Biochemist: The target is a bacterial DUF5678 domain-containing protein.

Target sequence: MAQQHQIPPVIMEEMTDPEELAKAQIQDARFDRNWTWFKTHSAEVYAHRGKCICVAGEELFVADTPEEVVALSEAAHPEDDGRLVQYIPKEKAVRIYANFR

Starting minibinder: GYFRIAIESEDDEEIERAIDILIIAFKKILKSVKNEEDRKFVVMIIQELEDIRSNGSSDVKIVTFTLRERNPLDLKILKEVIAELQ

A model of the two together, with the target as the first chain:
């Protein structure tokens, strides 16, 4: 379907402002630490079949819903804006969820 | 470098369409990713977008993501795919 001549609904642009880049780098570093923790503790994470998990502050939180697990993680790590959230399927055939709050 | 992806609208249908475009774009990237950990990374992004989509956008006026160039994300390719879908 041909697009009409309008502003695209999704804007994707490179960040060049030094202050915005500094904030992005800090957030990304926090995410990278949590993602690395997730990868290196995969057996522990995937033991929580049928649950939602969150990694924040390099610490694992587990709950039944994304909302609950985010609340737990925010209470413990309110400064961590790089948390990750995933649903761990009951079966080993993986359907992965992420939910940000 | 770092890229910002933004949807800024007060129109819920425009926000939903834009989120759907992003989901499709990341699913296209996922088709070419074979490494299992890289696939999990892309699936995590897709799940985040799906959660935003399903939680309703009635109170959301700005949706922004910051991404950096990293495996498996080639942000120039992602930008091209997004542009083609719009």
């Amino acid at each position: 379907m041909a697009q009409q001549h309008q502003i695209p609904p999704v804007i994707m642009e490179e960040m060049t402002d030094p202050e915005e880049l500094a904030k992005a780098q800090i957030q990304d570093a926090r995410f990278d630490r949590n993602w690395t923790w997730f990868k290196t503790h995969s057996a522990e994470v995937y033991a929580h079949r049928g649950k939602c998990i969150c990694v924040a502050g390099e610490e694992l939180f587990v709950a039944d819903t994304p909302e609950e697990v985010v609340a737990l993680s925010e209470a413990a790590h309110p400064e961590d804006d790089g948390r990750l959230v995933q649903y761990i399927p009951k079966e080993k055939a993986v359907r992965i969820y992420a939910n940000f709050r | 470098g770092y890229f910002r992806i933004a949807i800024e609208s007060e129109d819920d249908e425009e926000i939903e369409r834009a989120i759907d475009i992003l989901i499709i774009a990341f699913k296209k990237i996922l088709k070419s990713v074979k490494n299992e950990e890289d696939r999990k990374f892309v699936v995590m992004i897709i799940q985040e977008l799906e959660d935003i989509r399903s939680n309703g956008s009635s109170d959301v006026k700005i949706v922004t993501f910051t991404l950096r160039e990293r495996n498996p994300l080639d942000l120039k390719i992602l930008k091209e795919v997004i542009a083609e879908l719009q």

Structural biologist: Every structure and binding outcome here is computed, not measured.

Biochemist: What do Q47R and L75F do in the binder?

Structural biologist: The variant is a poorer predicted binder. Binder Arg47 stays as peripheral as the glutamine was, while Phe75 extends the leucine's contact with target Met12 to Glu13 and Glu14. The pose shifts and binder Phe3 loses those glutamates, so the new ring may simply displace existing contacts.

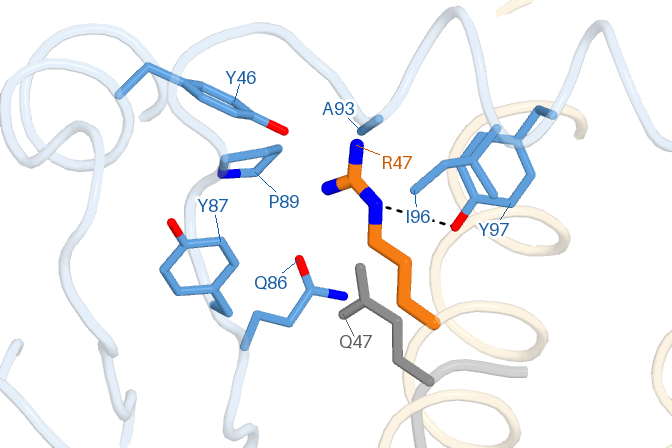
Q47R near target Tyr46, Gln86 and Tyr97, with the old side chain gray, the new one orange and target residues blue. The close-ups each come from a single predicted structure, whose polar contacts are dashed; the discussion ignores those that don't recur across predictions.

Biochemist: What about I21L, D51N, R70F and K79G?

Structural biologist: Predicted affinity decreases sharply, and the binder cannot be placed reliably. Phenylalanine cannot reproduce binder Arg70's salt bridges to target Asp28 and Asp32, and glycine removes the side chain lying against target Met12. Either loss could contribute.

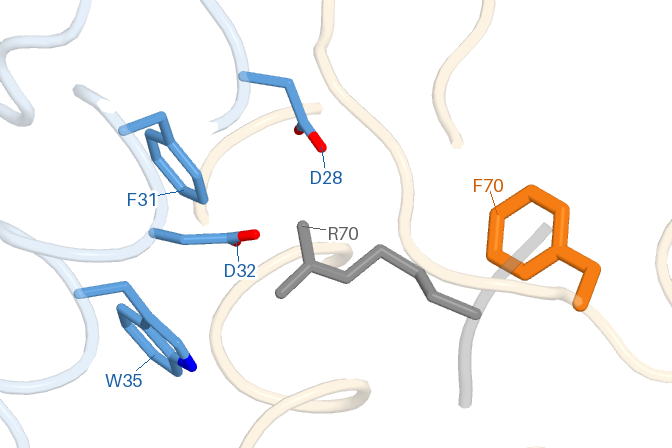
R70F overlaid on the earlier pose, near target Asp28 and Asp32.

Biochemist: And A6G, E37L, Q47M and N55D?

Structural biologist: This variant underperforms badly in silico, with no dependable binding mode. Binder Ala6 makes a backbone hydrogen bond with target Ile11, and flexible glycine might loosen that strand pairing. The other positions only graze the target.

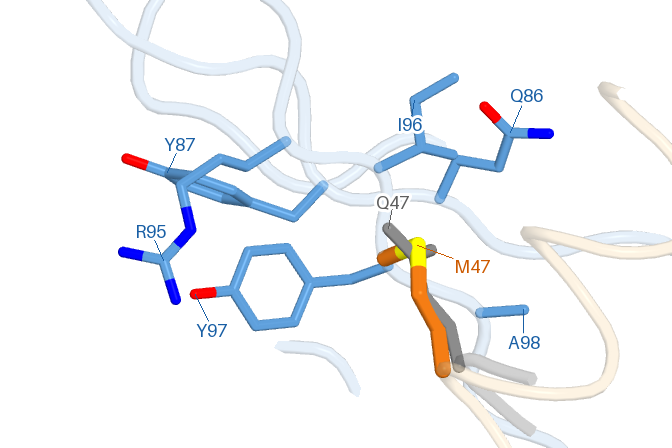
Q47M overlaid on the earlier pose, near target Gln86 and Tyr87.

Biochemist: How do R4G, I5K, V43A and Q47Y fare?

Structural biologist: They are predicted to bind far worse, leaving the pose uncertain. In the binder's first strand, Arg4 had a salt bridge to target Glu20, and Ile5 rested against target Met12. Removing one side chain and putting charge into the other's hydrophobic site are plausible causes.

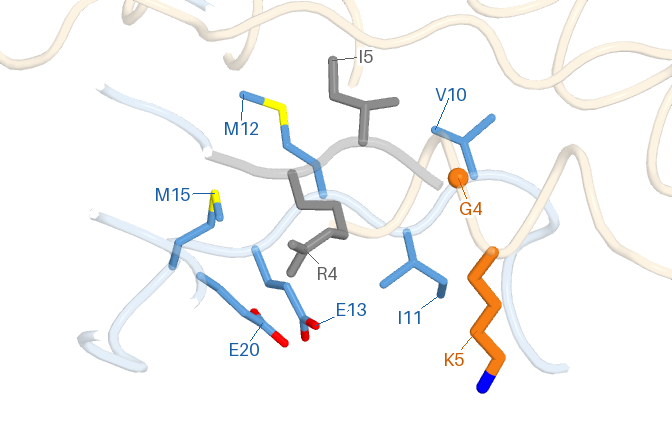
R4G and I5K overlaid on the earlier pose, near target Met12, Glu13 and Glu20.

Biochemist: What happens with F41Q and L75K?

Structural biologist: The modelled interface deteriorates severely, and no trustworthy pose emerges. Binder Phe41 sat against target Phe31 and Trp35, and binder Leu75 against target Met12. Polar replacements probably suit these greasy surfaces poorly.

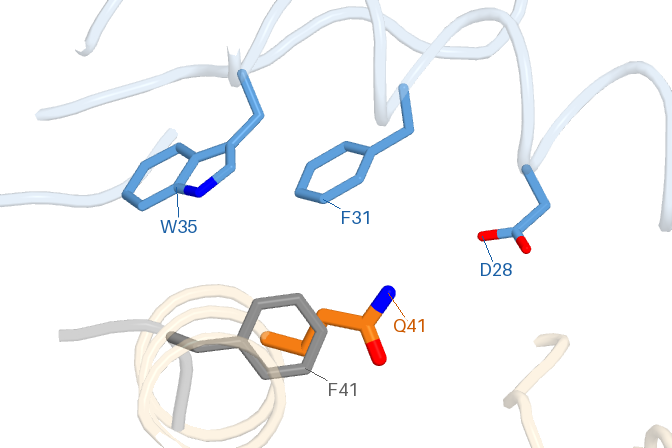
F41Q beside target Phe31 and Trp35.

Biochemist: And V43I alone?

Structural biologist: Predicted affinity is essentially unchanged, so the starting design remains the current lead. Valine in the binder's second helix only brushes target Ile96, and isoleucine finds no consistent partner.

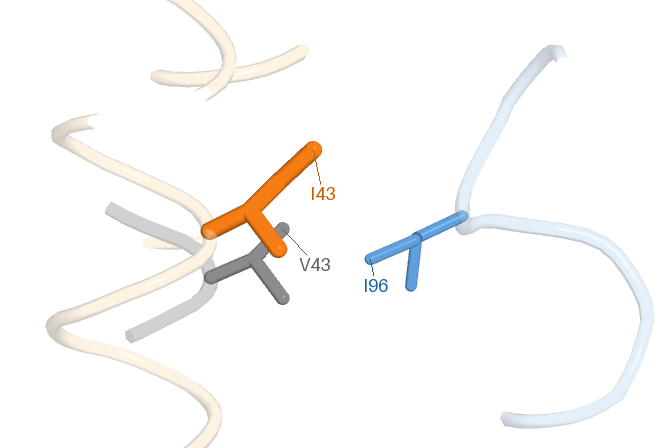
V43I near target Ile96.

Biochemist: What does M44K do?

Structural biologist: It outperforms the starting design in silico and becomes the current lead. Methionine in the binder's second helix touched target Phe31, Trp35 and Leu84. Lysine keeps Phe31 and adds a salt bridge to target Asp28, suggesting that a long chain with a charged tip suits this aromatic and acidic border. The pose also shifts, bringing binder Ile7 and Glu14 against target Pro8, so the benefit may extend beyond that bridge.

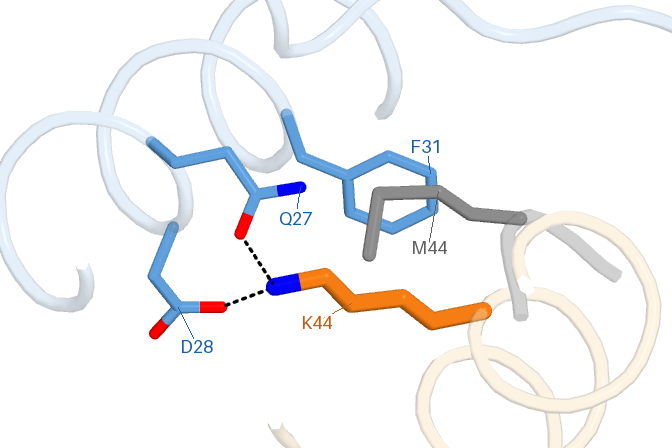
M44K with target Gln27, Asp28 and Phe31, the old binder overlaid on the new pose.

Biochemist: What follows from A6I and D51E?

Structural biologist: Predicted affinity increases, and both enter the current lead. Binder Ile6 keeps the backbone bond to target Ile11 and adds contact with target Glu13; its branched side chain also tends to favor strands. Either acid at binder position 51 pairs with target Arg83. That points toward Ile6, though neither replacement is isolated.

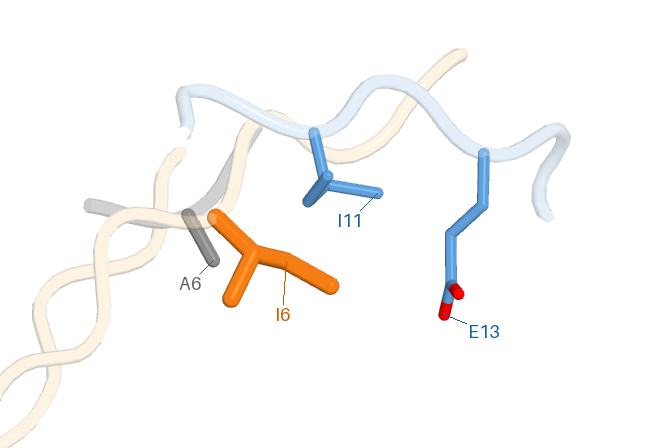
A6I beside target Ile11 and Glu13.

Biochemist: How about A18L and L78F?

Structural biologist: The variant performs about equally in silico, and neither is kept. Binder Leu18 meets target Pro8 as alanine did. Binder Phe78 adds target Val10 to its Met12 contact, but binder Ile82 loses Met12, so the extra bulk seems merely to redistribute packing.

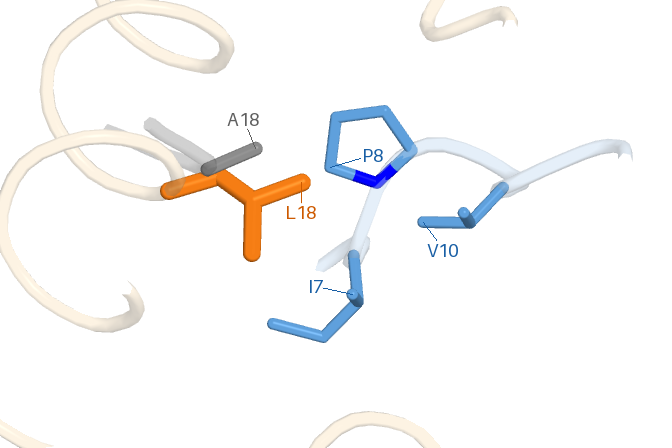
A18L near target Ile7, Pro8 and Val10.

Biochemist: And Y2F by itself?

Structural biologist: It is a much poorer predicted binder, without a reliable pose. Binder Tyr2 lies against target Met15, Leu21, Ala24 and Gln25 and hydrogen-bonds to Asp28. Phenylalanine lacks the hydroxyl for that bond, which may matter in this sequence, though it hardly explains so large a change.

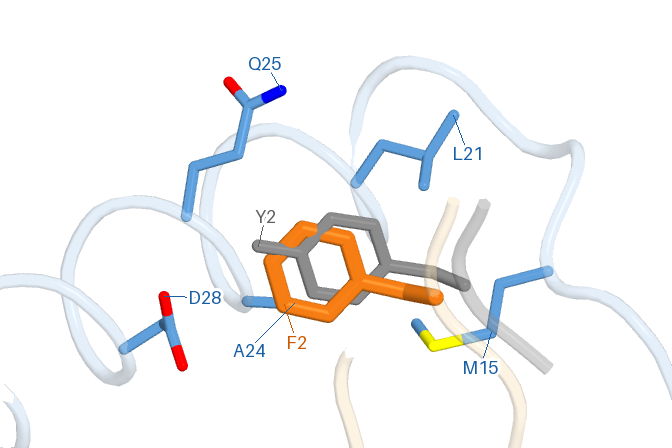
Y2F among target Met15, Leu21, Ala24, Gln25 and Asp28.

Biochemist: What about K40M, E51H, K79V and I82M?

Structural biologist: Predicted affinity decreases steeply, and the binder's placement is unresolved. The current lead has salt bridges from binder Lys40 to target Asp32 and from binder Glu51 to target Arg83, which these replacements cannot preserve. The other two alter side chains around target Met12, so the cause is ambiguous.

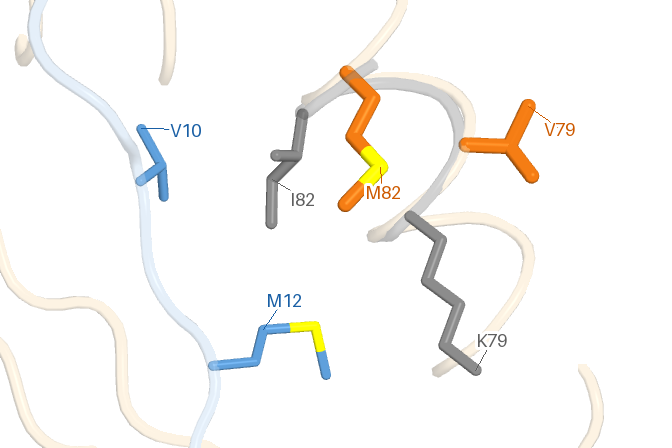
I82M and K79V overlaid on the earlier pose, near target Val10 and Met12.

Biochemist: How do R4F and Q47M compare?

Structural biologist: The pair is predicted to bind much worse. Binder Phe4 keeps the backbone bond to target Glu13 but sets an uncharged ring against acidic Glu20. Binder Met47 still touches target Leu84 and Val85, yet loses glutamine's hydrogen bonds to the backbone of Arg83 and Val85. Binder Arg68 also loses its bridge to target Asp32. Nonpolar contact seems an inadequate substitute here.

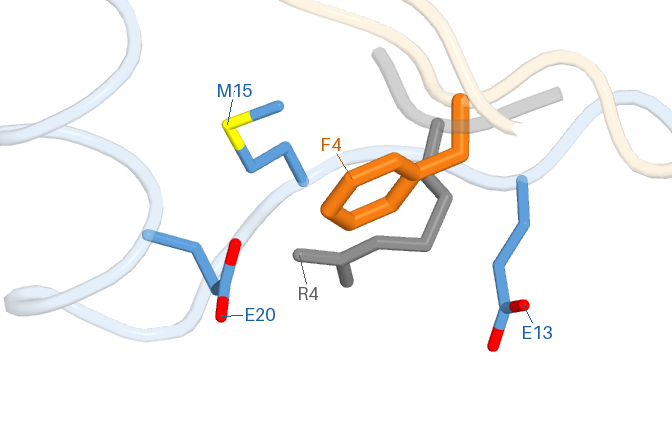
R4F beside target Glu13, Met15 and Glu20.

Biochemist: And Y2F together with E36D?

Structural biologist: The modelled interface improves, and both join the current lead. Binder Phe2 retains tyrosine's packing and backbone bond to target Met15, without the Asp28 hydrogen bond. Binder Asp36 keeps a hydrogen bond to target Trp35 and turns a simple contact with Lys39 into a salt bridge. Since Y2F alone fared poorly on the same background, E36D makes the difference, although one bridge may not explain the whole reversal.

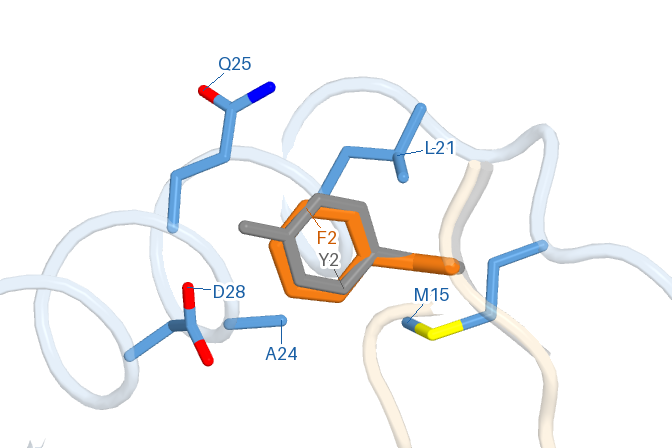
Y2F with target Met15, Leu21, Ala24, Gln25 and Asp28.

Biochemist: What do F3R, R4L, A18F and K40L do?

Structural biologist: They underperform heavily in silico, giving no credible pose. Leucines cannot replace the salt bridges from binder Arg4 to target Glu13 and Glu20, or from binder Lys40 to target Asp32. Binder Phe3's ring also disappears from beside target Met12. Any of these could be responsible.

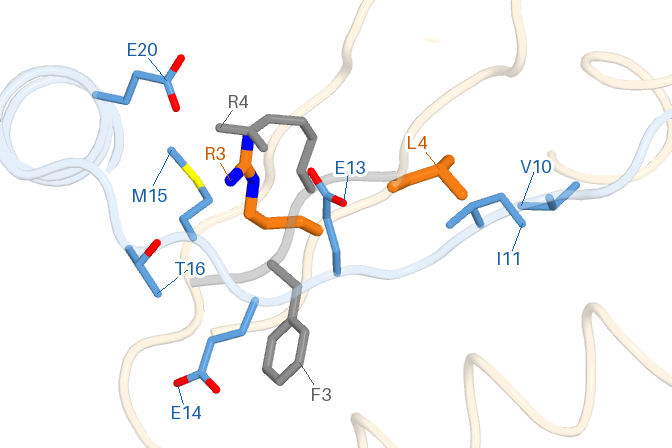
F3R and R4L overlaid on the earlier pose, near target Glu13, Glu14 and Glu20.

Biochemist: How about R4K, E51D, T66A and L78V?

Structural biologist: This is a better predicted binder, and the current lead takes all four. Binder Lys4 keeps the bridge to target Glu20, though not Glu13, and restored Asp51 still pairs with target Arg83. The smaller binder Ala66 and Val78 maintain contact with target Met15 and Met12, respectively. Binder Glu48 gains a hydrogen bond to target Gln27, while binder Lys44 loses its Asp28 bridge. These contacts don't single out a cause.

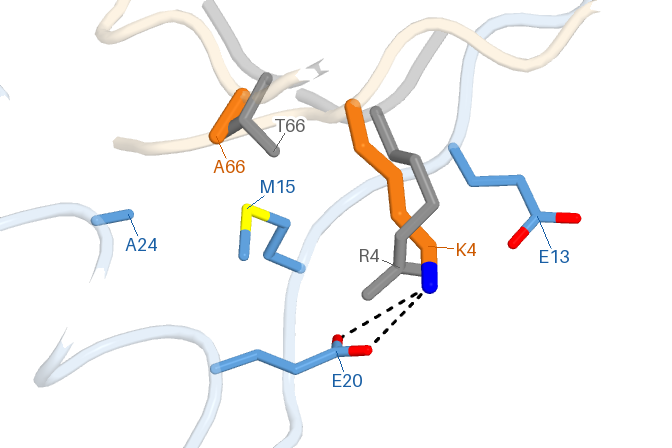
R4K and T66A near target Glu13, Met15 and Glu20.

Biochemist: And I21L with Q47F?

Structural biologist: Predicted affinity decreases greatly. Binder Leu21 makes fuller contact with target Ile7, and binder Lys44 regains its bridge. However, binder Phe47 lies against target Arg83 and gives up glutamine's hydrogen bond to the Val85 backbone. That loss is a plausible cause, though not isolated.

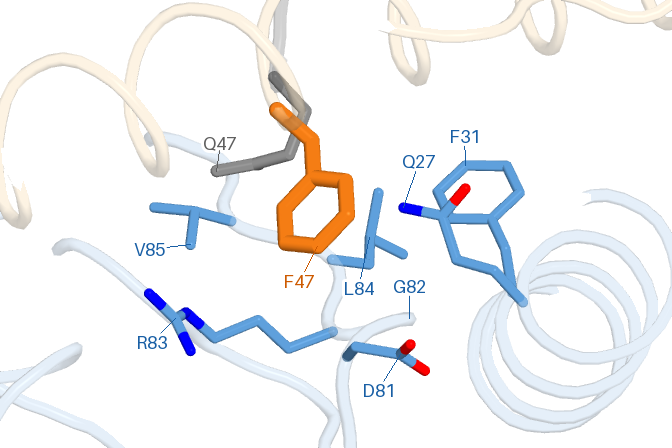
Q47F near target Arg83, Leu84 and Val85.

Biochemist: Which design is best overall?

Structural biologist: The current lead, carrying Y2F, R4K, A6I, E36D, M44K, T66A and L78V, is predicted to bind far better than the start, with a confidently modelled interface.

Its sequence: GFFKIIIESEDDEEIERAIDILIIAFKKILKSVKNDEDRKFVVKIIQELEDIRSNGSSDVKIVTFALRERNPLDLKIVKEVIAELQ

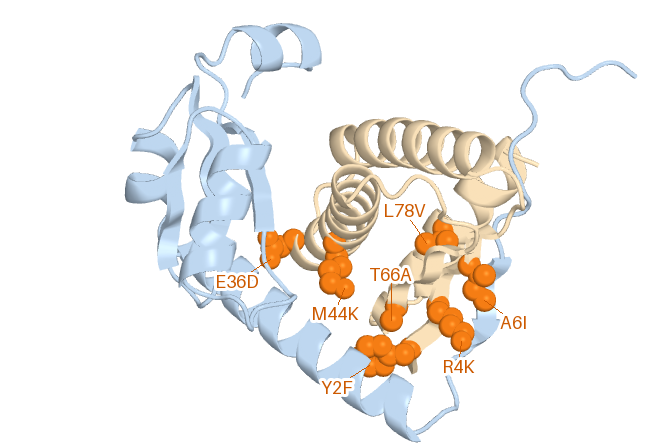
The final complex, target pale blue and binder pale orange, with side chains that differ from the start as orange spheres.

Biochemist: What does this target want from a binder?

Structural biologist: The predictions favor a strand whose positions 2, 4 and 6 pair with the backbone of target Met15, Glu13 and Ile11. It carries an aromatic ring at 2, a positive charge at 4 and isoleucine at 6. Binder Phe3, Ile5, Val78 and Ile82 provide hydrophobic cover for target Met12.

Along the target's helix, they favor binder Lys40 and Lys44 against Phe31, with Lys40, Arg68 and Arg70 engaging the Asp28 and Asp32 patch. Binder Asp36 suits target Trp35 and Lys39, binder Gln47 bonds to the target's Val85 backbone, and an acid at 51 meets target Arg83.

They disfavor glycine in the pairing strand, new charges around target Met12, nonpolar replacements of salt-bridging residues, replacing binder Gln47, and Y2F without E36D. Most of those warnings come from combined replacements, so the individual effects remain uncertain.